# Substitutions in a nanobody against an actinomycete luciferase family protein

The surface covered by this nanobody is largely helical. It offers alanines, glycines and valines, interspersed with larger polar and aromatic side chains, and borders a short proline-containing loop. It belongs to a luciferase family protein from Actinomycetes, possibly to a single domain. All structures and outcomes described here are predictions, and none has been measured in an experiment.

Target sequence: MSDDHGDVLWEAFVIALLAVGPVAERRSRYGDKPALFTASREIAHMEAPGVIDLRITRAGWRQVQEHFSGDPAVRRDPSRRDWIELHVSSSADLDRLGGLLAAALAANS

Starting nanobody: EVQLVESGGGVVQPGGSLRLSCVASRIIVSKSVMAWYRQTPGNQRDWLATILPNGVTLYADSVKGRFTVSRDNAKNTVYLQMNSLRPEDTALYYCRDQFASYWGQGTLVTVSS

Here is the predicted structure of the unmutated complex.
Amino acid sequence: MSDDHGDVLWEAFVIALLAVGPVAERRSRYGDKPALFTASREIAHMEAPGVIDLRITRAGWRQVQEHFSGDPAVRRDPSRRDWIELHVSSSADLDRLGGLLAAALAANS
Amino acid sequence: EVQLVESGGGVVQPGGSLRLSCVASRIIVSKSVMAWYRQTPGNQRDWLATILPNGVTLYADSVKGRFTVSRDNAKNTVYLQMNSLRPEDTALYYCRDQFASYWGQGTLVTVSS
């Protein structure tokens, strides 16, 4: 299976994050994969096609969690305090994530 | 259906100030992530400022130190205080609930001598 769909989704994610605040694309500090950085730290990277790790922090999550309870695209691992996993299958998934992305930017600025 | 109504735009000289208002219905602004954007003809909307439920704010570099986002929870209203206005601040200004995919009509700010 080609990863072209994953690259398109990552590009859409970059555009979505830029629409809510300043980030720069660089290589991840956690491996050979694309990532997004604020001035202070890495806040997102593509873990797999359509699977994006986002640094929301516990405090940032509390700002937005009621909007995403039960949302299958937004997955939390209890062992990872500051990170959530986004499962993006289309650009439409990104349209409803703006507040989550803004909260992540605010928490990592 | 959520409605966001921007107002307070107008014509002002360089160095002047304006305060924009965004009155919301069907959402509680203090429980949402609210933001301001602006747009010039032929361009995408540019993000300017965000206010989170806990009151934390974030600003684009182009407006940091000149613009302040705030809210009045009793009036369910978000504000953008714009100081030291420049001709390049001329634009149509929008507020947005960052969980929504719709845009209102906006309020026009013209900075000219």

Numbering is sequential along each chain and follows no antibody scheme. Substitutions are always in the binder, and each variant is compared with its parent, the best design up to that point.

At the start, binder Tyr37 and Trp47 in the framework cover the target stretch from Ala19 to Pro22. CDR2 lies against target Gln63, Ala103 and Ala106, while CDR3 reaches target Val64, His67, Phe68, Gly98 and Gly99.

## L52Q and A100Y

Binder Leu52 packs against target Gln63, Ala103 and Ala106, and binder Ala100 grazes target Asp95. The variant ranks far worse and is discarded. No reliable pose emerges. A polar amide may suit the alanine surface poorly, though the bulky tyrosine could also be responsible.

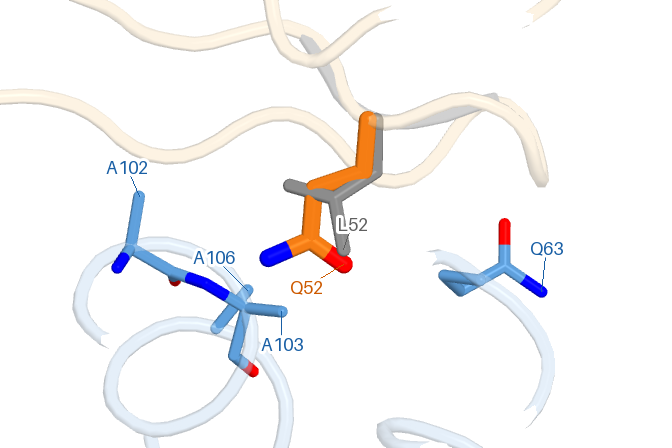
L52Q, overlaid on the parent's pose near target Gln63, Ala103 and Ala106, with the old side chain gray, the new one orange and target residues blue. In every panel, a dashed line is a polar contact in that particular model; a bond that most other predictions lack is treated as absent in the text.

## V56T and A100R

Binder Val56 and Ala100 only brush target Ala106 and Asp95, respectively. Predicted affinity increases sharply, and this variant becomes the parent. Both contacts remain marginal, so they do not explain the gain. Arginine may offer some long-range attraction to the aspartate, but neither substitution is tested alone.

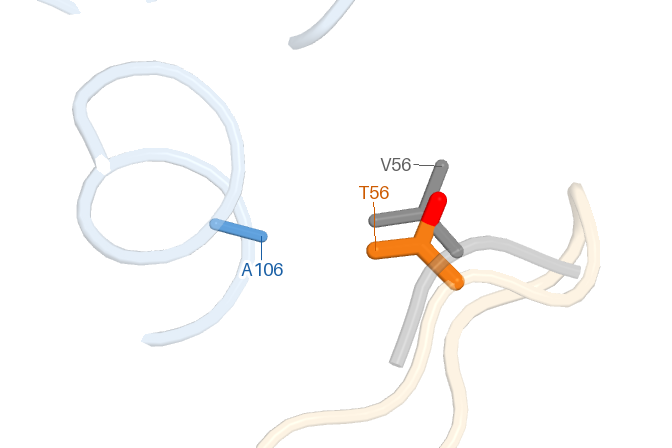
V56T beside target Ala106.

## K31E and N54Y

Binder Lys31 has a backbone hydrogen bond to target His67. Binder Asn54 has one to target Gln63 and also packs against it. The calculation strongly disfavors the pair, so the parent stays. Tyr54 preserves its contacts, but Glu31 hardly reaches the histidine, and binder Gln98 loses a backbone bond to target Gly98. The loops may have shifted.

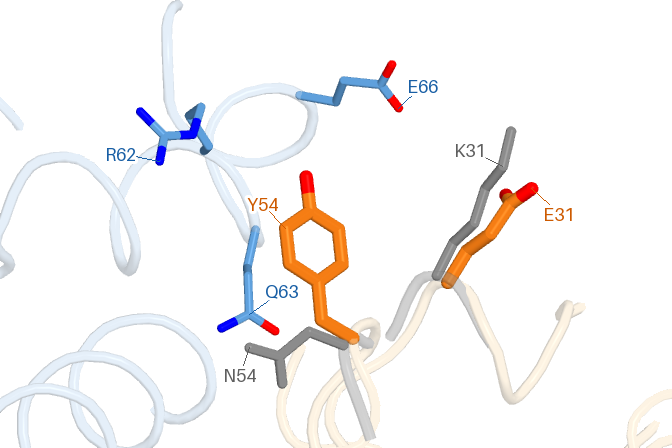
N54Y and K31E, with target Arg62, Gln63 and Glu66.

## K31S and Q98F

Binder Lys31 bonds to target His67, while binder Gln98 pairs backbone to backbone with target Gly98 and Gly99. This variant is expected to be a much weaker binder and is dropped. Ser31 has no steady contact. Phe98 packs on target Val20 and both glycines but loses the backbone bonds, and binder Pro53 leaves target Gln63. The ring may be too bulky for such a close approach.

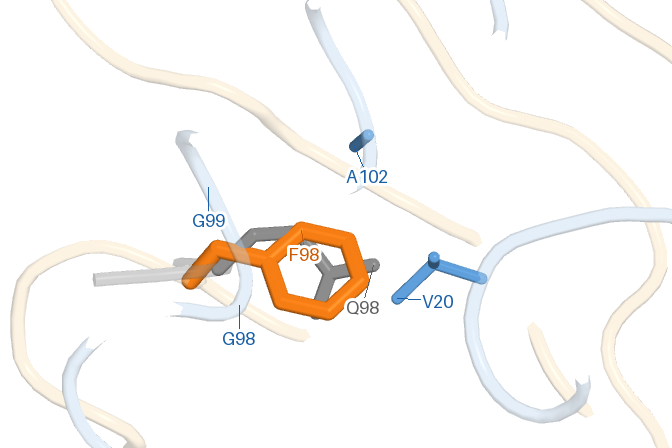
Q98F among target Val20, Gly98, Gly99 and Ala102.

## I28T and N54D

Binder Ile28 makes no lasting contact, whereas binder Asn54 rests on target Gln63 with a backbone hydrogen bond. The variant ranks better and is carried forward. Thr28 stays off the interface, and Asp54 adds a further hydrogen bond to the glutamine. A carboxylate is a good acceptor for an amide, making N54D the likelier contributor.

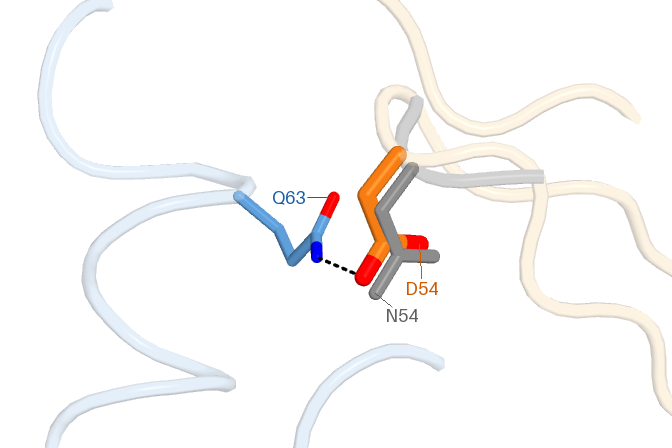
N54D next to target Gln63.

## K31N, L52V and F99N

Binder Lys31 bonds to target His67, and binder Leu52 touches target Gln63, Ala103 and Ala106. Binder Phe99 spreads over target Val64, His67, Phe68 and Gly99. The calculation favors the combination, which becomes the parent.

Asn31 loses steady contact, Val52 keeps only Ala106, and Asn99 packs on His67 with a backbone hydrogen bond. Binder Ser101 gains a bond to the backbone of target Asp95, while the extra Asp54 bond and the link from binder Gln98 to target Gly98 disappear. Smaller side chains may let the loops settle differently, but the contacts give no clear explanation.

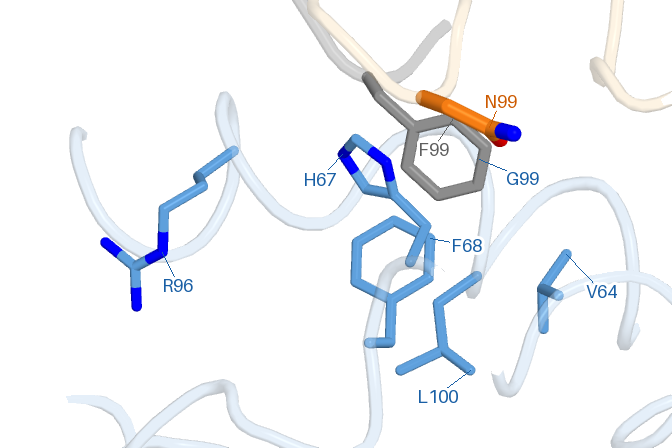
F99N with target Val64, His67, Phe68 and Gly99.

## T56S and N99R

Binder Thr56 skims target Ala106, and binder Asn99 packs and bonds at target His67. Predicted affinity decreases steeply, leaving the parent in place. The variant cannot be placed with confidence. A long, charged arginine may fit badly in the partly nonpolar site around the histidine.

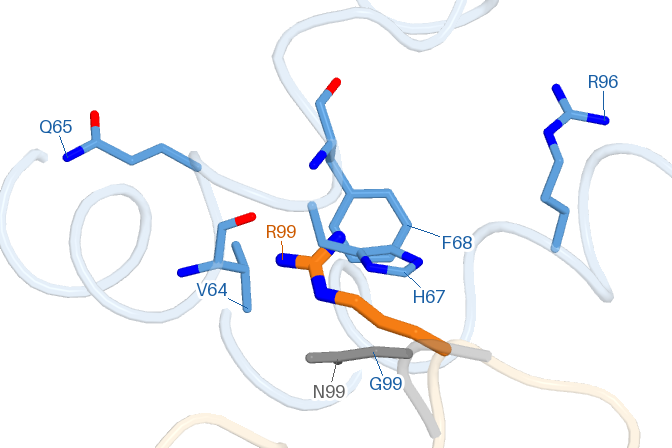
N99R superimposed on the parent's pose, near target Val64, His67 and Phe68.

## V33I and D54E

Binder Val33 sits on target Gly99, and binder Asp54 engages target Gln63. The variant ranks far worse and is set aside. Its pose is uncertain. Each substitution adds just one carbon, which suggests that at least one of these sites is sensitive to side-chain length.

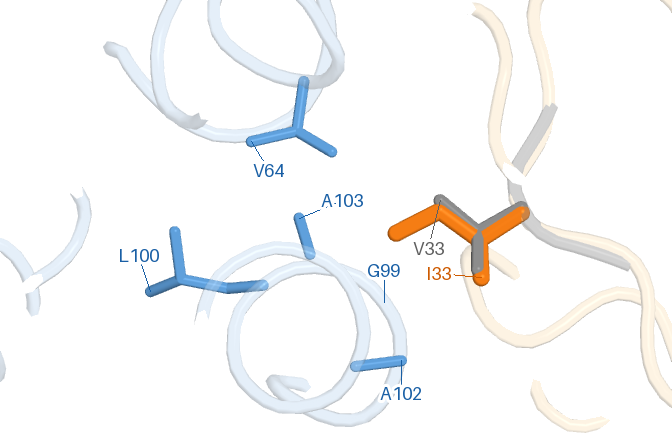
V33I laid onto the parent's pose, by target Gly99, Ala102 and Ala103.

## D54R and R100H

Binder Asp54 bonds to target Gln63, while binder Arg100 now grazes target His67. A much weaker binder is expected, and the parent is retained. No dependable pose is found. Reversing the charge at position 54 could bring repulsion from the target's nearby Arg58 and Arg62, although losing Arg100 may also matter.

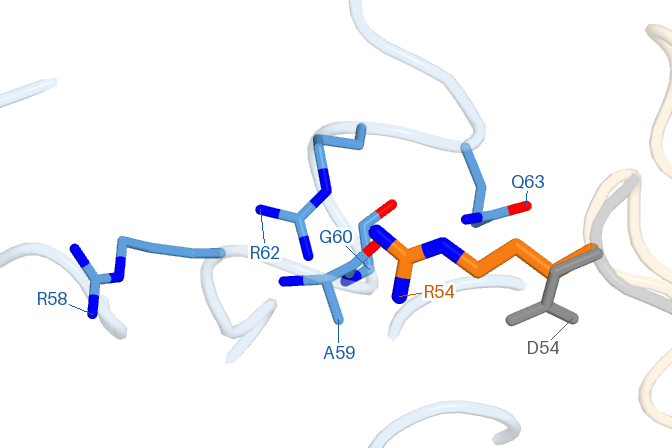
D54R on the parent's pose, with target Arg58, Arg62 and Gln63.

## N99Q and R100L

Binder Asn99 lies against target His67, which binder Arg100 touches lightly. The pair is heavily disfavored by the calculation and goes no further. With no settled pose, the cause is unclear: the longer amide may fit poorly, or the arginine may contribute more than its slight contact implies.

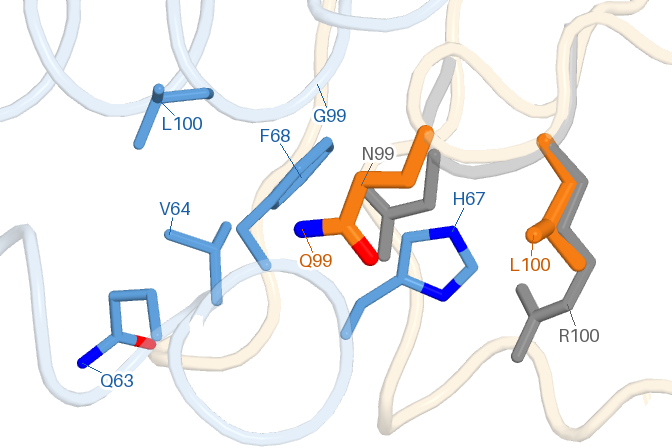
N99Q and R100L overlaid on the parent's pose, near target Val64, His67 and Phe68.

## P53I, T56G and L58D

In CDR2, Pro53 packs on target Gln63, Thr56 brushes target Ala106, and Leu58 covers target Leu105 and Ala106. Predicted affinity decreases greatly, so none of the substitutions is kept. The model finds no convincing pose. Aspartate would put a charge on a hydrophobic patch, while removing proline and adding glycine could loosen the loop.

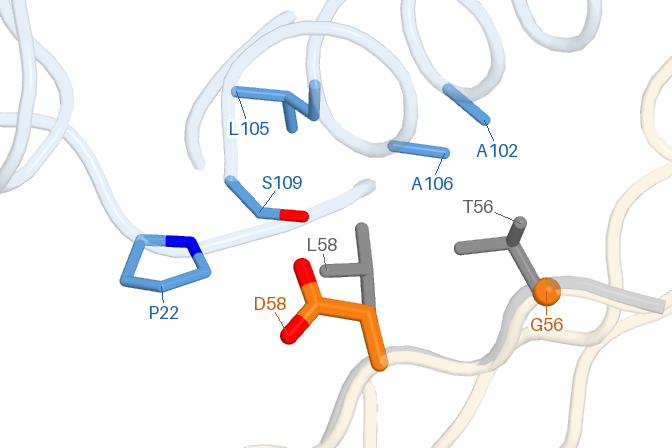
L58D and T56G placed on the parent's pose, by target Leu105, Ala106 and Ser109.

## T50A and S101W

Binder Thr50 makes slight contact with target Val20 and Ala102, and binder Ser101 bonds to the backbone of target Asp95. This variant ranks far below the parent and is rejected. Its placement is unreliable. Tryptophan removes the hydroxyl and demands much more room, a plausible cause that cannot be separated from T50A.

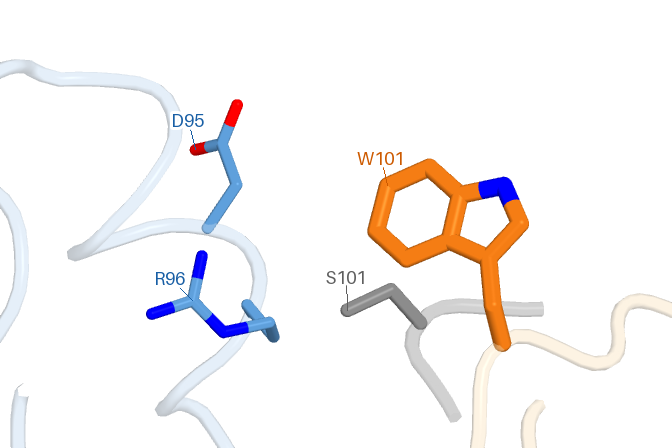
S101W beside target Asp95 and Arg96.

## T56D and L58N

Binder Thr56 lies at the edge of target Ala106, and binder Leu58 packs on both Leu105 and Ala106. The calculation strongly prefers the parent, which stays. No clear pose results. Asparagine is close to leucine in size, so the added polarity over this nonpolar patch is a likelier problem than bulk.

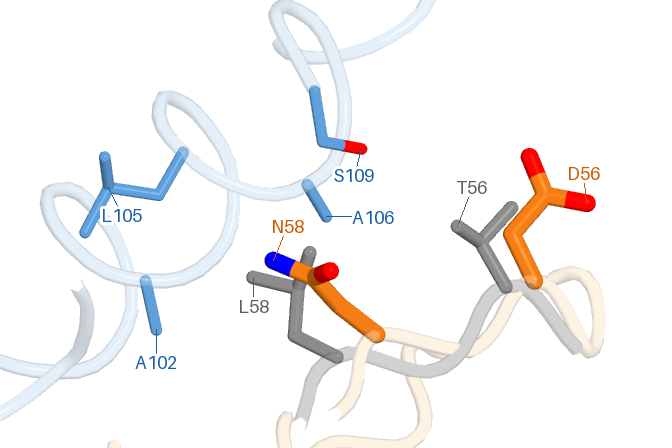
L58N and T56D near target Ala102, Leu105 and Ala106.

## L58Y and N99S

Binder Leu58 rests on target Leu105 and Ala106, and binder Asn99 on target His67. The variant is expected to bind far more weakly and is abandoned. The pose is again in doubt. Tyrosine may be too large for the leucine's site, or serine too short to pack against the histidine.

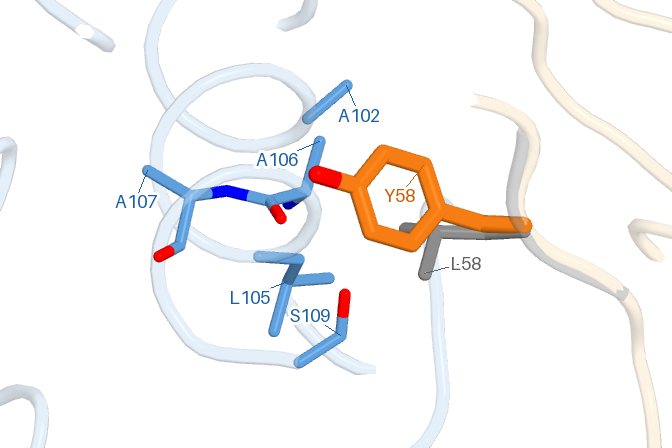
L58Y superimposed on the parent's pose, with target Leu105, Ala106 and Ser109.

## R96K and Q98L

Binder Arg96 only just reaches target Asp95, and binder Gln98 shares a backbone hydrogen bond with target Gly99. Predicted affinity increases, making this variant the new parent.

Lys96 forms a salt bridge with Asp95, and binder Ser101 moves its bond from that residue's backbone to its side chain. Leu98 keeps the backbone bond and adds packing on target Val20, while binder Thr56 settles onto target Ala106. Both the charge pairing and the nonpolar contact plausibly help.

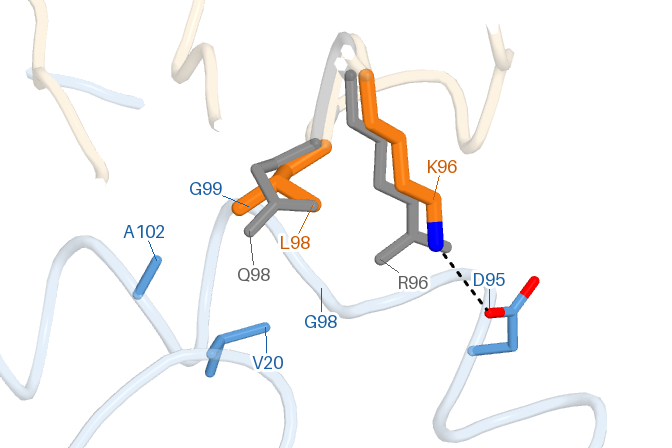
Q98L and R96K with target Val20, Asp95 and Gly99.

## V52A and L58H

Binder Val52 and Leu58 both pack on target Ala106, and Leu58 also on target Leu105. The variant ranks much worse and is not kept. Ala52 merely grazes target Gln63, His58 loses Leu105, and binder Thr56 no longer packs on Ala106. New contacts from binder Asp54 to Gln63 and binder Arg100 to target His67 apparently cannot offset the thinner hydrophobic cover.

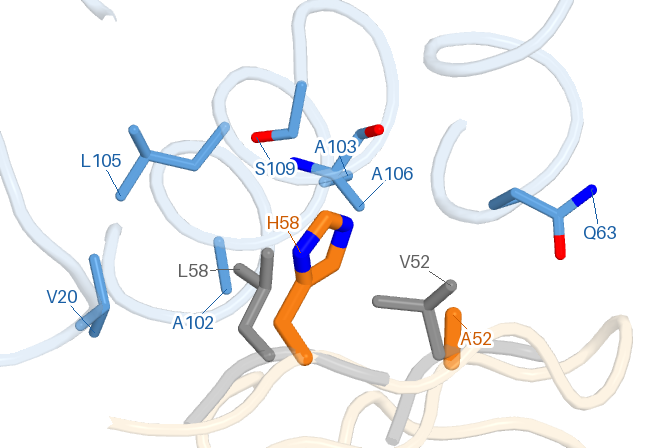
L58H and V52A near target Gln63, Leu105 and Ala106.

## V33Q, T56V and S101L

Binder Val33 packs on target Gly99 and binder Thr56 on target Ala106, while binder Ser101 bonds to target Asp95. The calculation disfavors this set by a wide margin, and the parent stands. No trustworthy pose is obtained. Leucine cannot donate the serine's hydrogen bond, and glutamine may crowd the glycine.

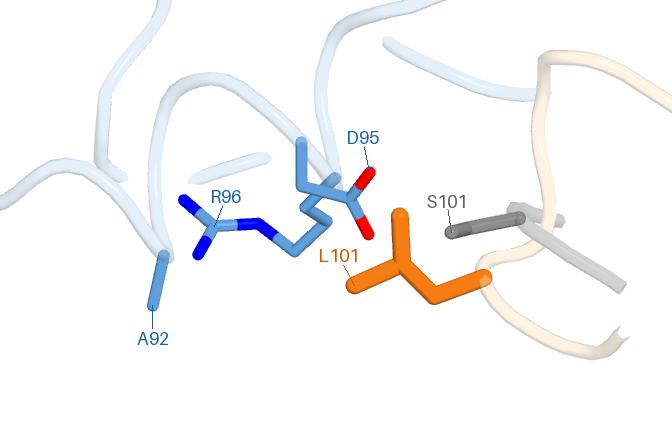
S101L laid onto the parent's pose, beside target Asp95 and Arg96.

## L98Q and N99F

Both substitutions restore starting residues. Binder Leu98 touches target Val20 and bonds to target Gly99, and binder Asn99 now packs on target His67 and Phe68. A weaker binder is predicted, so the parent remains.

Phe99 makes broader contact, reaching target Val64 and Gly99 too, but Gln98 loses Val20. Binder Val33 leaves Gly99, and binder Lys96 and Ser101 lose their bonds to target Asp95. The ring's extra packing seems not to repay these losses.

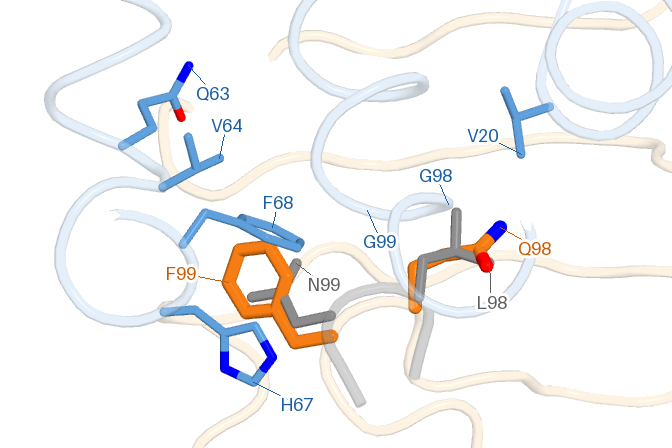
N99F and L98Q with target Val20, Val64, His67 and Phe68.

## L98A and S101G

Binder Leu98 packs on target Val20, and binder Ser101 bonds to target Asp95. Predicted affinity falls markedly, and the variant is discarded. Ala98 keeps the backbone bond to target Gly99 but misses Val20. Gly101 makes no steady contact, and the salt bridge from binder Lys96 disappears. The trimmed side chains probably help hold CDR3 in position.

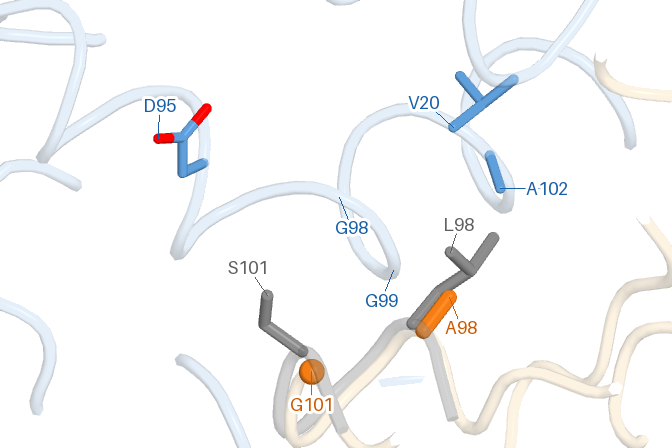
L98A and S101G near target Val20, Asp95 and Gly99.

## What the predictions favor

The best design overall is the R96K and Q98L variant, which also carries I28T, K31N, L52V, N54D, V56T, F99N and A100R. It ranks far better than the start, and its interface is predicted with confidence.

Final nanobody: EVQLVESGGGVVQPGGSLRLSCVASRITVSNSVMAWYRQTPGNQRDWLATIVPDGTTLYADSVKGRFTVSRDNAKNTVYLQMNSLRPEDTALYYCKDLNRSYWGQGTLVTVSS

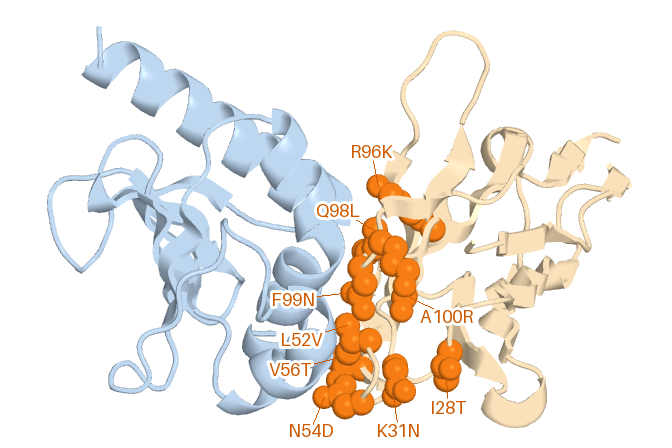
The final complex, with the target pale blue, the binder pale orange and side chains that differ from the start as orange spheres.

Because the substitutions come in groups, preferences at single positions are inferences. The predictions favor moderately sized, mostly nonpolar side chains on the target's hydrophobic surface: binder Val52, Thr56 and Leu58 around target Leu105 and Ala106, binder Val33 on target Gly99, and binder Leu98 on target Val20, with its backbone bonded to Gly99. Framework Tyr37 and Trp47, which are never varied, cover target Ala19 to Pro22.

Polar sites favor well-matched partners. Target Asp95 pairs with binder Lys96 and the hydroxyl of Ser101, target Gln63 with binder Pro53 and the short Asp54, and target His67 and Phe68 with binder Asn99. Binder Arg100 belongs to the favored set despite making little contact.

The changes to avoid, according to the calculations, are polar or aromatic replacements for binder Leu58, longer side chains at 33 and 54, glutamine or alanine at 52, phenylalanine or alanine at 98, and loss of the hydroxyl at 101.